Nanobody variants against a Microgenomates methyltransferase DNA-binding domain protein

The starting design is a 112-residue nanobody that sits against its target through CDR2, CDR3 and part of the framework, with a small contribution from CDR1. The target is a methylated-DNA-[protein]-cysteine S-methyltransferase DNA binding domain-containing protein from the Microgenomates group, and the sequence shown may be one domain of it.

Target: MKLDKVFEIVSKIPKGKVMTYGQIAKILDTNPRLVGFALHRNKDIEKVPCHRVVKSDGHLATGYAHGGIEKQRDKLEQEGILFAGNRIDLQKSLFS

Starting design: EVQLVESGGGLVQAGGSLRLSCVASGILVEFHTMAWYRQPPGNERDWVATIMRDLLIYADSVKGRFTVSRDNAKNTLYLQMNSLEPEDTATYYCWDYQTDIWGQGTLVTVSS

Modelled complex:
Amino acid sequence: MKLDKVFEIVSKIPKGKVMTYGQIAKILDTNPRLVGFALHRNKDIEKVPCHRVVKSDGHLATGYAHGGIEKQRDKLEQEGILFAGNRIDLQKSLFS
Amino acid sequence: EVQLVESGGGLVQAGGSLRLSCVASGILVEFHTMAWYRQPPGNERDWVATIMRDLLIYADSVKGRFTVSRDNAKNTLYLQMNSLEPEDTATYYCWDYQTDIWGQGTLVTVSS
Repeated sequence: MKLDKVFEIVSKIPKGKVMTYGQIAKILDTNPRLVGFALHRNKDIEKVPCHRVVKSDGHLATGYAHGGIEKQRDKLEQEGILFAGNRIDLQKSLFS
Repeated sequence: EVQLVESGGGLVQAGGSLRLSCVASGILVEFHTMAWYRQPPGNERDWVATIMRDLLIYADSVKGRFTVSRDNAKNTLYLQMNSLEPEDTATYYCWDYQTDIWGQGTLVTVSS
């Protein structure tokens, strides 16, 4: 399992940017469900900002472990991410 | 047209070193997320390492022995391979995430 590798990538996502589960999975040659599993086990949200990982359609995942969708949205908005309804514009906000 | 061309493979004794090159055209390696993969004879292609911005991530099997770097002036991605073992025998491929383009590969054979 590439749990530590997921954390290494996510630790580099800057404030105001996001990555997707699919993007991380492709970079590490794994699948998005395993990325989600790894991030759910994150014990240090200051070092590993897992709130900056979103679905490929720009929606937030329902399983964000540190307070759910509302908390994740609040954190992203505080960092300058703009939502159109419940969706992030990935063309503007994607880190790559 | 995007093209990735690997070179630098060859025959080396266990414990030896090789440096692989991936020369890119049609993209700037400086601004792309790129990776090295390898395919051992008769096996599936395995991830080796990724470079994303200033982040370098390695598979556990190569960490401490392999190093990825860029030369932006030559538009080239490198894989420095040290302390080579027979299990490192494979065709090594360069891959660009953004374009999903692969190189043709370069064969590395490590003899005991």

Numbering is sequential along each chain and follows no antibody scheme. All structures and changes in binding come from computational prediction, and none is measured in the lab.

In CDR2, the binder's L55 and I57 lie against the target's helical residues K5, E8, I9, K12 and L28, while M52 and R53 meet F95 near the end of the target chain. The binder's T33, T50 and Y97 gather around target I27, and its W95 and D100 engage target K26. From the framework, W47 covers target K5, L28 and D29, and D60 forms a salt bridge with K5. Each step makes one or more substitutions in the template, meaning the best design so far, and is compared with it.

1. R53G in CDR2 and Y97E in CDR3 together score far below the template. The arginine rests on target F95 and hydrogen bonds to the backbone of S96, and the tyrosine lies against target Q23, K26 and I27. The variant cannot be placed on the target with confidence. Removing one side chain and exchanging a ring for a charge could each be costly, but this step does not separate them.

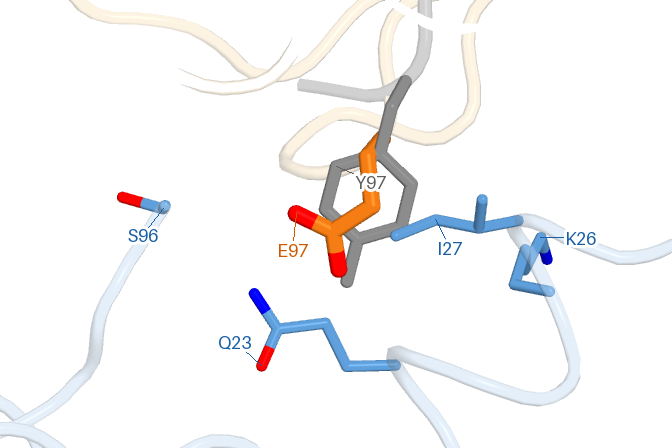
Y97E beside target Q23, K26, I27 and S96, with the old side chain in gray, the new one in orange and target residues in blue. Each close-up shows one of several predicted models, with close polar atoms joined by dashes; the text counts only contacts that most of the models share.

2. L55V in CDR2 scores about level with the template, so leucine stays. Leucine reaches target E8, I9 and K12, whereas the shorter valine reaches only K12. Nearby, binder I57 picks up target E8 and binder R53 settles against S96. Binder W47 loses target D29, and binder D60 approaches the like charge of D4. These shifts may roughly cancel.

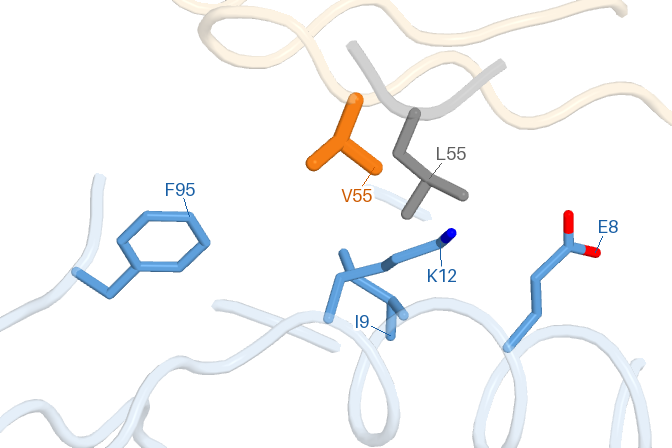
L55V with target E8, I9, K12 and F95.

3. Y97W in CDR3 is expected to hurt greatly and is not kept. Tyrosine fits against Q23, K26 and I27 on a target helix, but with tryptophan no reliable binding arrangement emerges. An aromatic side chain alone appears insufficient, perhaps because the wider indole does not fit the space.

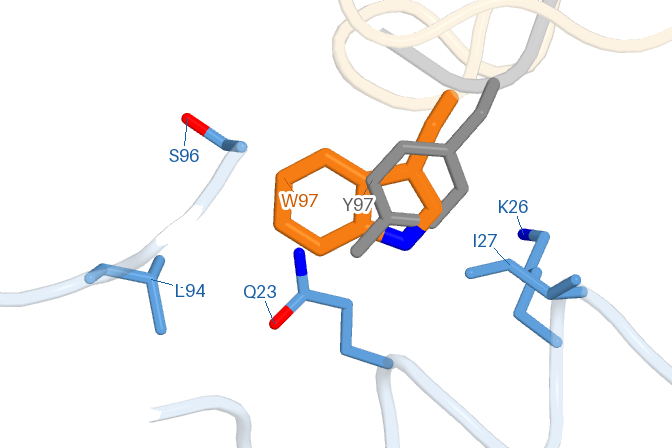
Y97W with target Q23, K26, I27, L94 and S96.

4. R53H and I57V, both in CDR2, score above the template and are carried forward. Histidine keeps the contact with target F95, though in this model it lacks arginine's hydrogen bond to S96. Valine touches only target K5, where isoleucine also touches I9 and L28. The contacts do not explain the gain, and this step alone cannot assign it to either substitution.

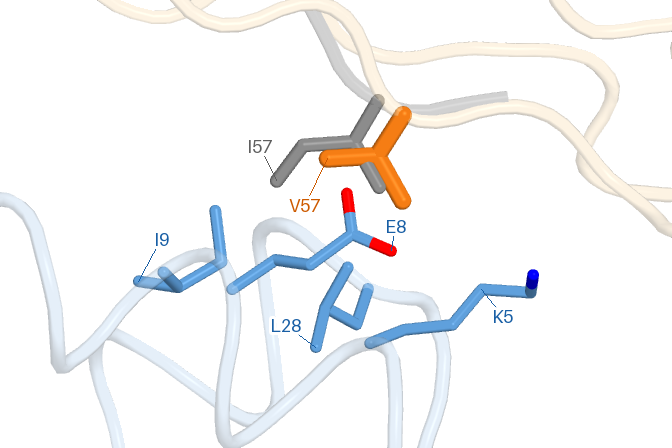
I57V with target K5, E8, I9 and L28.

5. With H53G in CDR2, the design scores below the template. Histidine lies against target F95, while glycine makes no lasting contact with the target. The likely cost is the lost packing between the two rings, possibly along with a looser loop. Histidine stays.

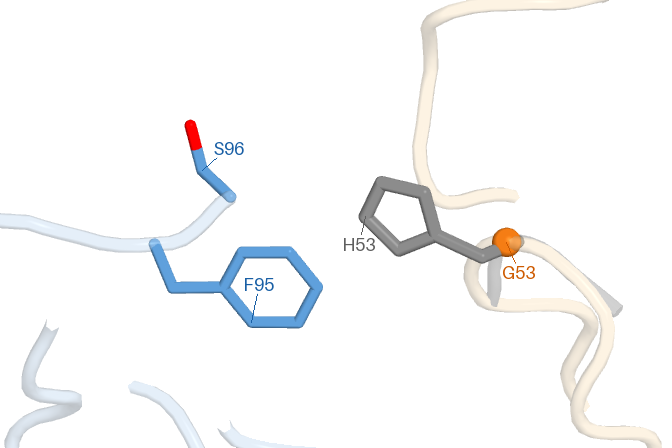
H53G near target F95 and S96.

6. Q98E in CDR3 is expected to make little difference, and the template is unchanged. Glutamine only grazes target S96, and glutamate has no consistent partner. The position seems too peripheral for the added negative charge to matter much.

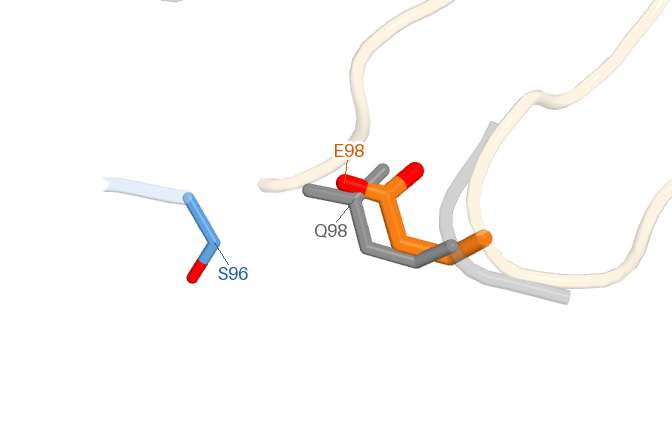
Q98E near target S96.

7. Y97L in CDR3 scores far below the template and is dropped. Leucine keeps target I27 but loses Q23 and K26. The surroundings also rearrange: binder T33 leaves I27 for a hydrogen bond to the backbone of target S96, binder T50 loses its bond to the I27 backbone, and binder Y37 gains bonds to the backbones of K26 and I27. The new bonds apparently do not compensate. Together with the tryptophan result, this suggests that the site suits tyrosine's particular length and flat shape.

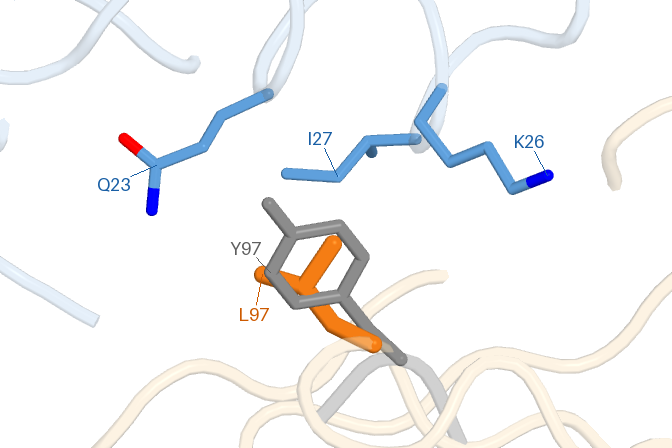
Y97L with target Q23, K26 and I27.

8. Y58F in CDR2 is expected to help, and it joins the template. Both residues hydrogen bond to target K5 through their own backbone, so removing the hydroxyl leaves that bond intact. Next door, binder V57 now reaches target I9 and L28. The benefit may be indirect, with the valine seated better against these hydrophobic side chains.

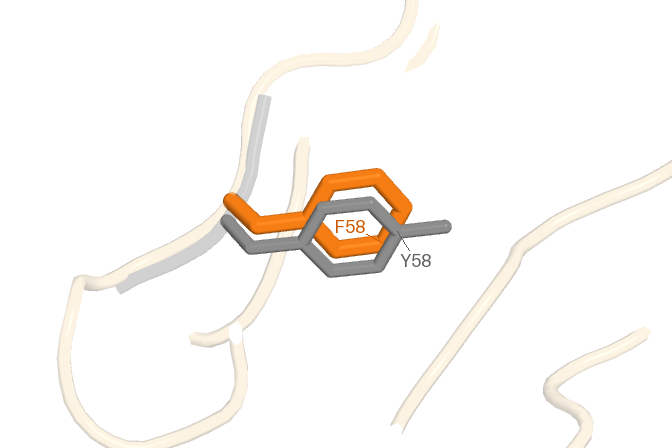
Y58F, with no target residue close enough to be drawn.

9. V57L in CDR2 scores below the template. Valine sits against target K5, I9 and L28, while leucine keeps K5 and I9 but trades L28 for E8. Binder M52 also loses target M19 and F95. The longer side chain may shift the loop away from its hydrophobic contacts, and valine is retained.

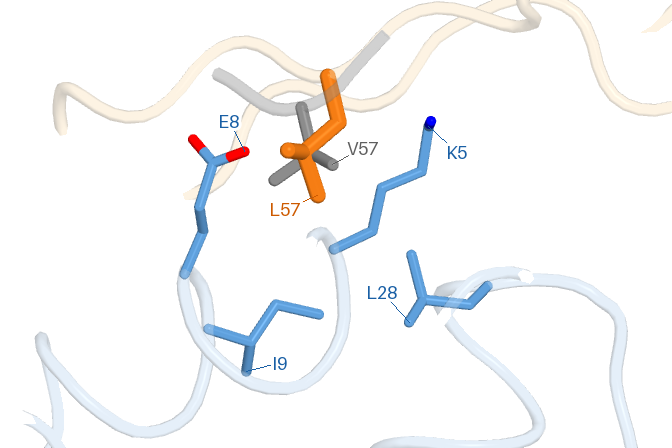
V57L among target K5, E8, I9 and L28.

10. V57P, at the same CDR2 position, is expected to hurt and is not adopted. Proline holds on to target L28 but gives up K5 and I9. Its ring turns back onto the backbone and restricts it, which probably keeps it from covering the surface that valine's branches reach.

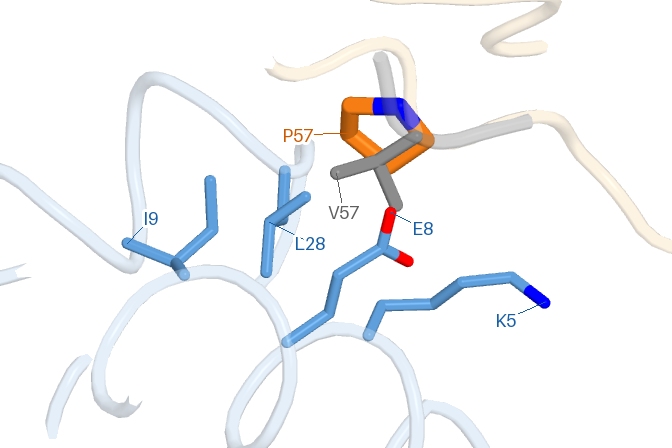
V57P among target K5, E8, I9 and L28.

11. H53Y in CDR2 scores below the template, so histidine remains. In the current template, histidine both rests on target F95 and hydrogen bonds to the backbone of S96, and tyrosine does the same. The visible difference is that binder V57 loses target I9. The larger ring may nudge the loop, though the contacts at position 53 do not themselves explain the drop.

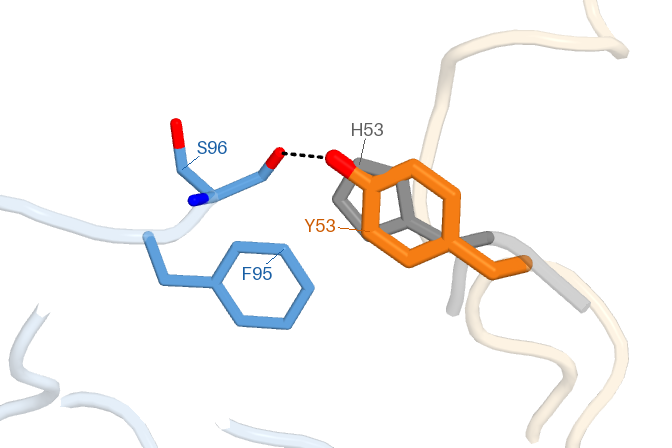
H53Y beside target F95 and S96.

12. H53I in CDR2 is expected to hurt severely and is set aside. Histidine meets target F95 and S96, but the isoleucine variant has no dependable placement from which to read contacts. A branched aliphatic side chain may be a poor substitute for a compact polar ring, which also outscores glycine and tyrosine here.

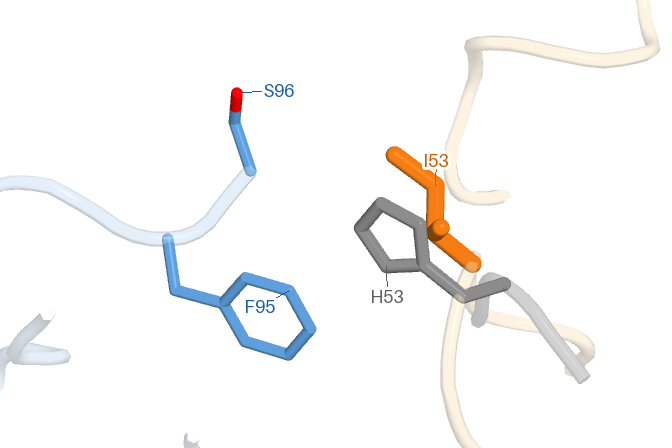
H53I laid onto the earlier design's pose, beside target F95 and S96.

13. L56V in CDR2 combined with W95D in CDR3 scores far below the template, and neither is kept. Leucine only brushes target E8, while tryptophan lies against target K26. The variant's position on the target is uncertain. Aspartate could in principle pair with lysine, but it lacks tryptophan's broad packing surface. That loss is a plausible cause, although neither substitution is tested alone.

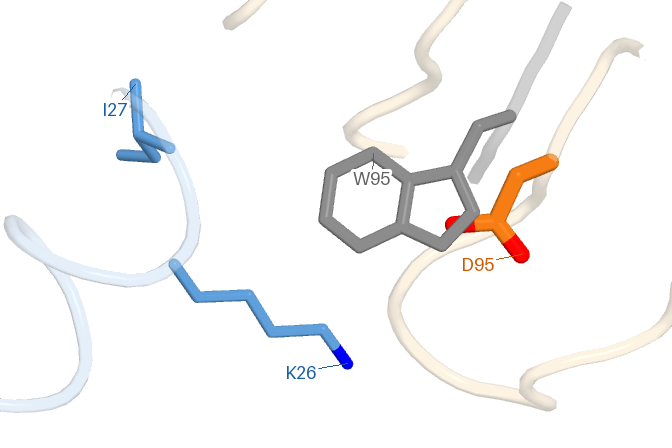
W95D with target K26 and I27.

14. L55F in CDR2 scores about the same as the template, which keeps its leucine. In this comparison both side chains touch target I9 and K12, while binder M52 gains target S96 and loses I9. Along with the valine result, this suggests that position 55 accepts hydrophobic side chains of several sizes.

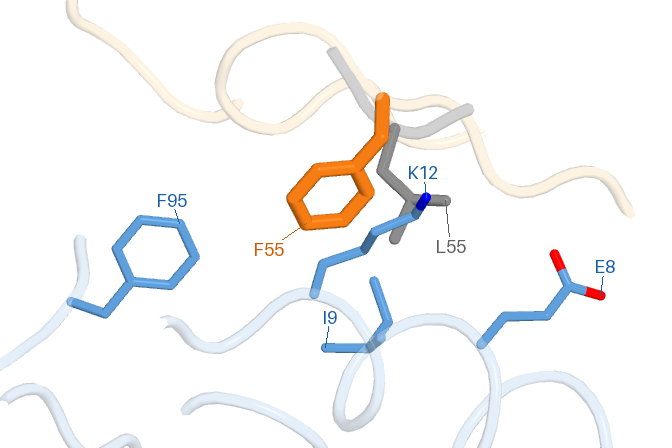
L55F with target E8, I9, K12 and F95.

15. L56G in CDR2 scores above the template and is carried forward. Both leucine and glycine make only glancing contact with target E8, but binder D54 now forms a salt bridge with target K12. Glycine allows backbone angles that other residues disfavor, so it may let the loop turn in a way that brings the opposite charges together.

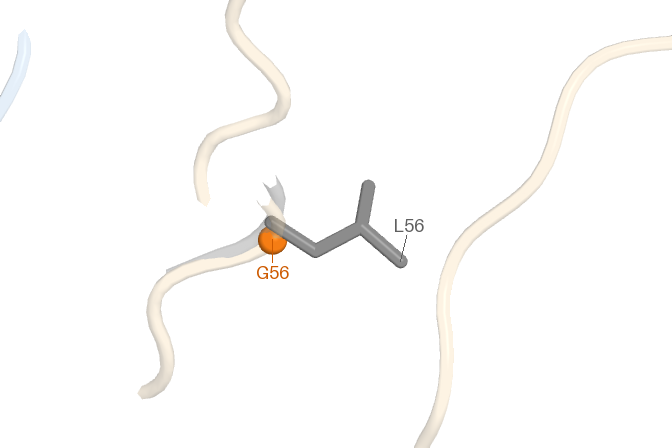
L56G, with no target residue near enough to be shown.

16. V57I, which restores the starting residue at this CDR2 position, is expected to hurt. Isoleucine touches target K5, I9 and L28 just as valine does, but binder M52 loses target F95, as it does with leucine at 57. Extra bulk here seems to disturb packing elsewhere in the loop. Valine stays, and the result suggests that it contributes to the gain in step 4, although the surrounding sequence now differs.

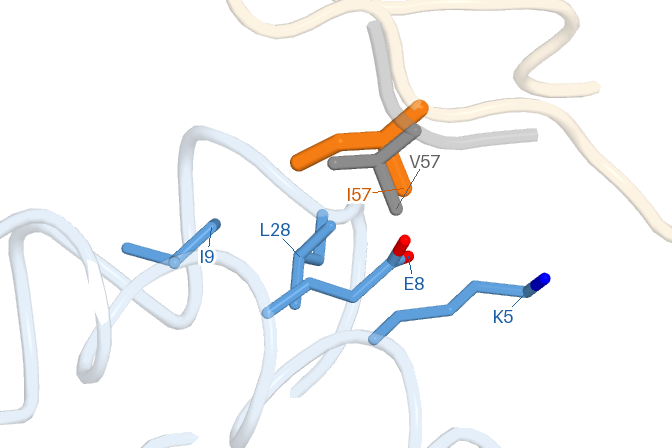
V57I among target K5, E8, I9 and L28.

17. A59D in CDR2 is expected neither to help nor to hurt, and alanine stays. Alanine skims target K5, and aspartate makes no stable target contact despite the nearby positive charge. Binder Y37 gains a hydrogen bond to target D29 and binder W95 reaches target I27, without a clear net benefit.

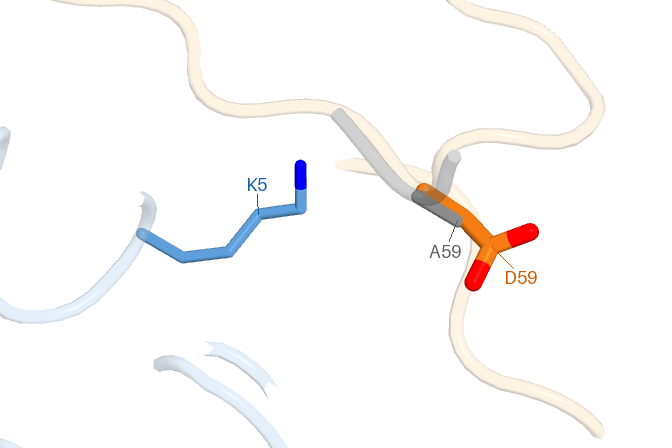
A59D near target K5.

The best design overall is the template from step 15, which carries R53H, L56G, I57V and Y58F, all in CDR2. It scores far above the starting design, and its interface is predicted with confidence.

Final design: EVQLVESGGGLVQAGGSLRLSCVASGILVEFHTMAWYRQPPGNERDWVATIMHDLGVFADSVKGRFTVSRDNAKNTLYLQMNSLEPEDTATYYCWDYQTDIWGQGTLVTVSS

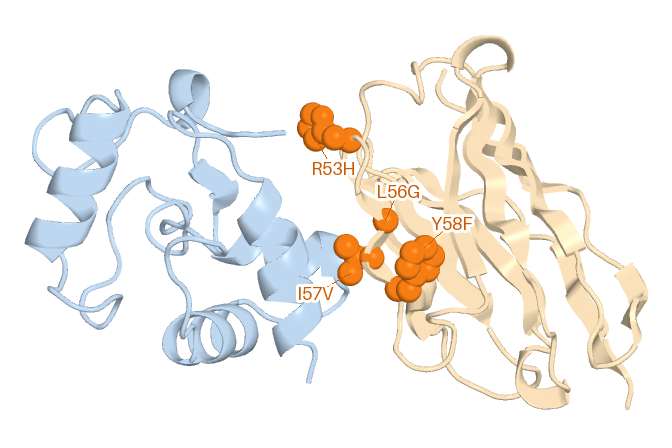
The whole final complex, with the target in pale blue, the binder in pale orange and the side chains that differ from the start as orange spheres.

Against this target, the predictions favor a binder that covers the hydrophobic residues I9, M19, I27, L28 and F95 and places acidic side chains by the neighboring lysines. Binder D54 pairs with target K12, D60 with K5 and D100 with K26. At the target's Q23, K26 and I27, they favor tyrosine at binder position 97, probably supported by tryptophan at 95. Binder T33, Y37, W47, T50 and M52 also carry the modelled interface, though none is varied here.

In CDR2, the predictions favor a compact polar ring, histidine, at 53 against target F95 and S96, and a small branched side chain, valine, at 57 against target K5, I9 and L28. Glycine at 56 and phenylalanine at 58 appear to help by positioning nearby residues. Position 55 tolerates smaller and larger hydrophobic side chains, and acids at 59 or 98 bring no expected gain. The substitutions to avoid are tryptophan or leucine at 97, glycine, tyrosine or isoleucine at 53, and leucine, isoleucine or proline at 57. Acids at 95 and 97 are also suspect, although each is seen only alongside another substitution.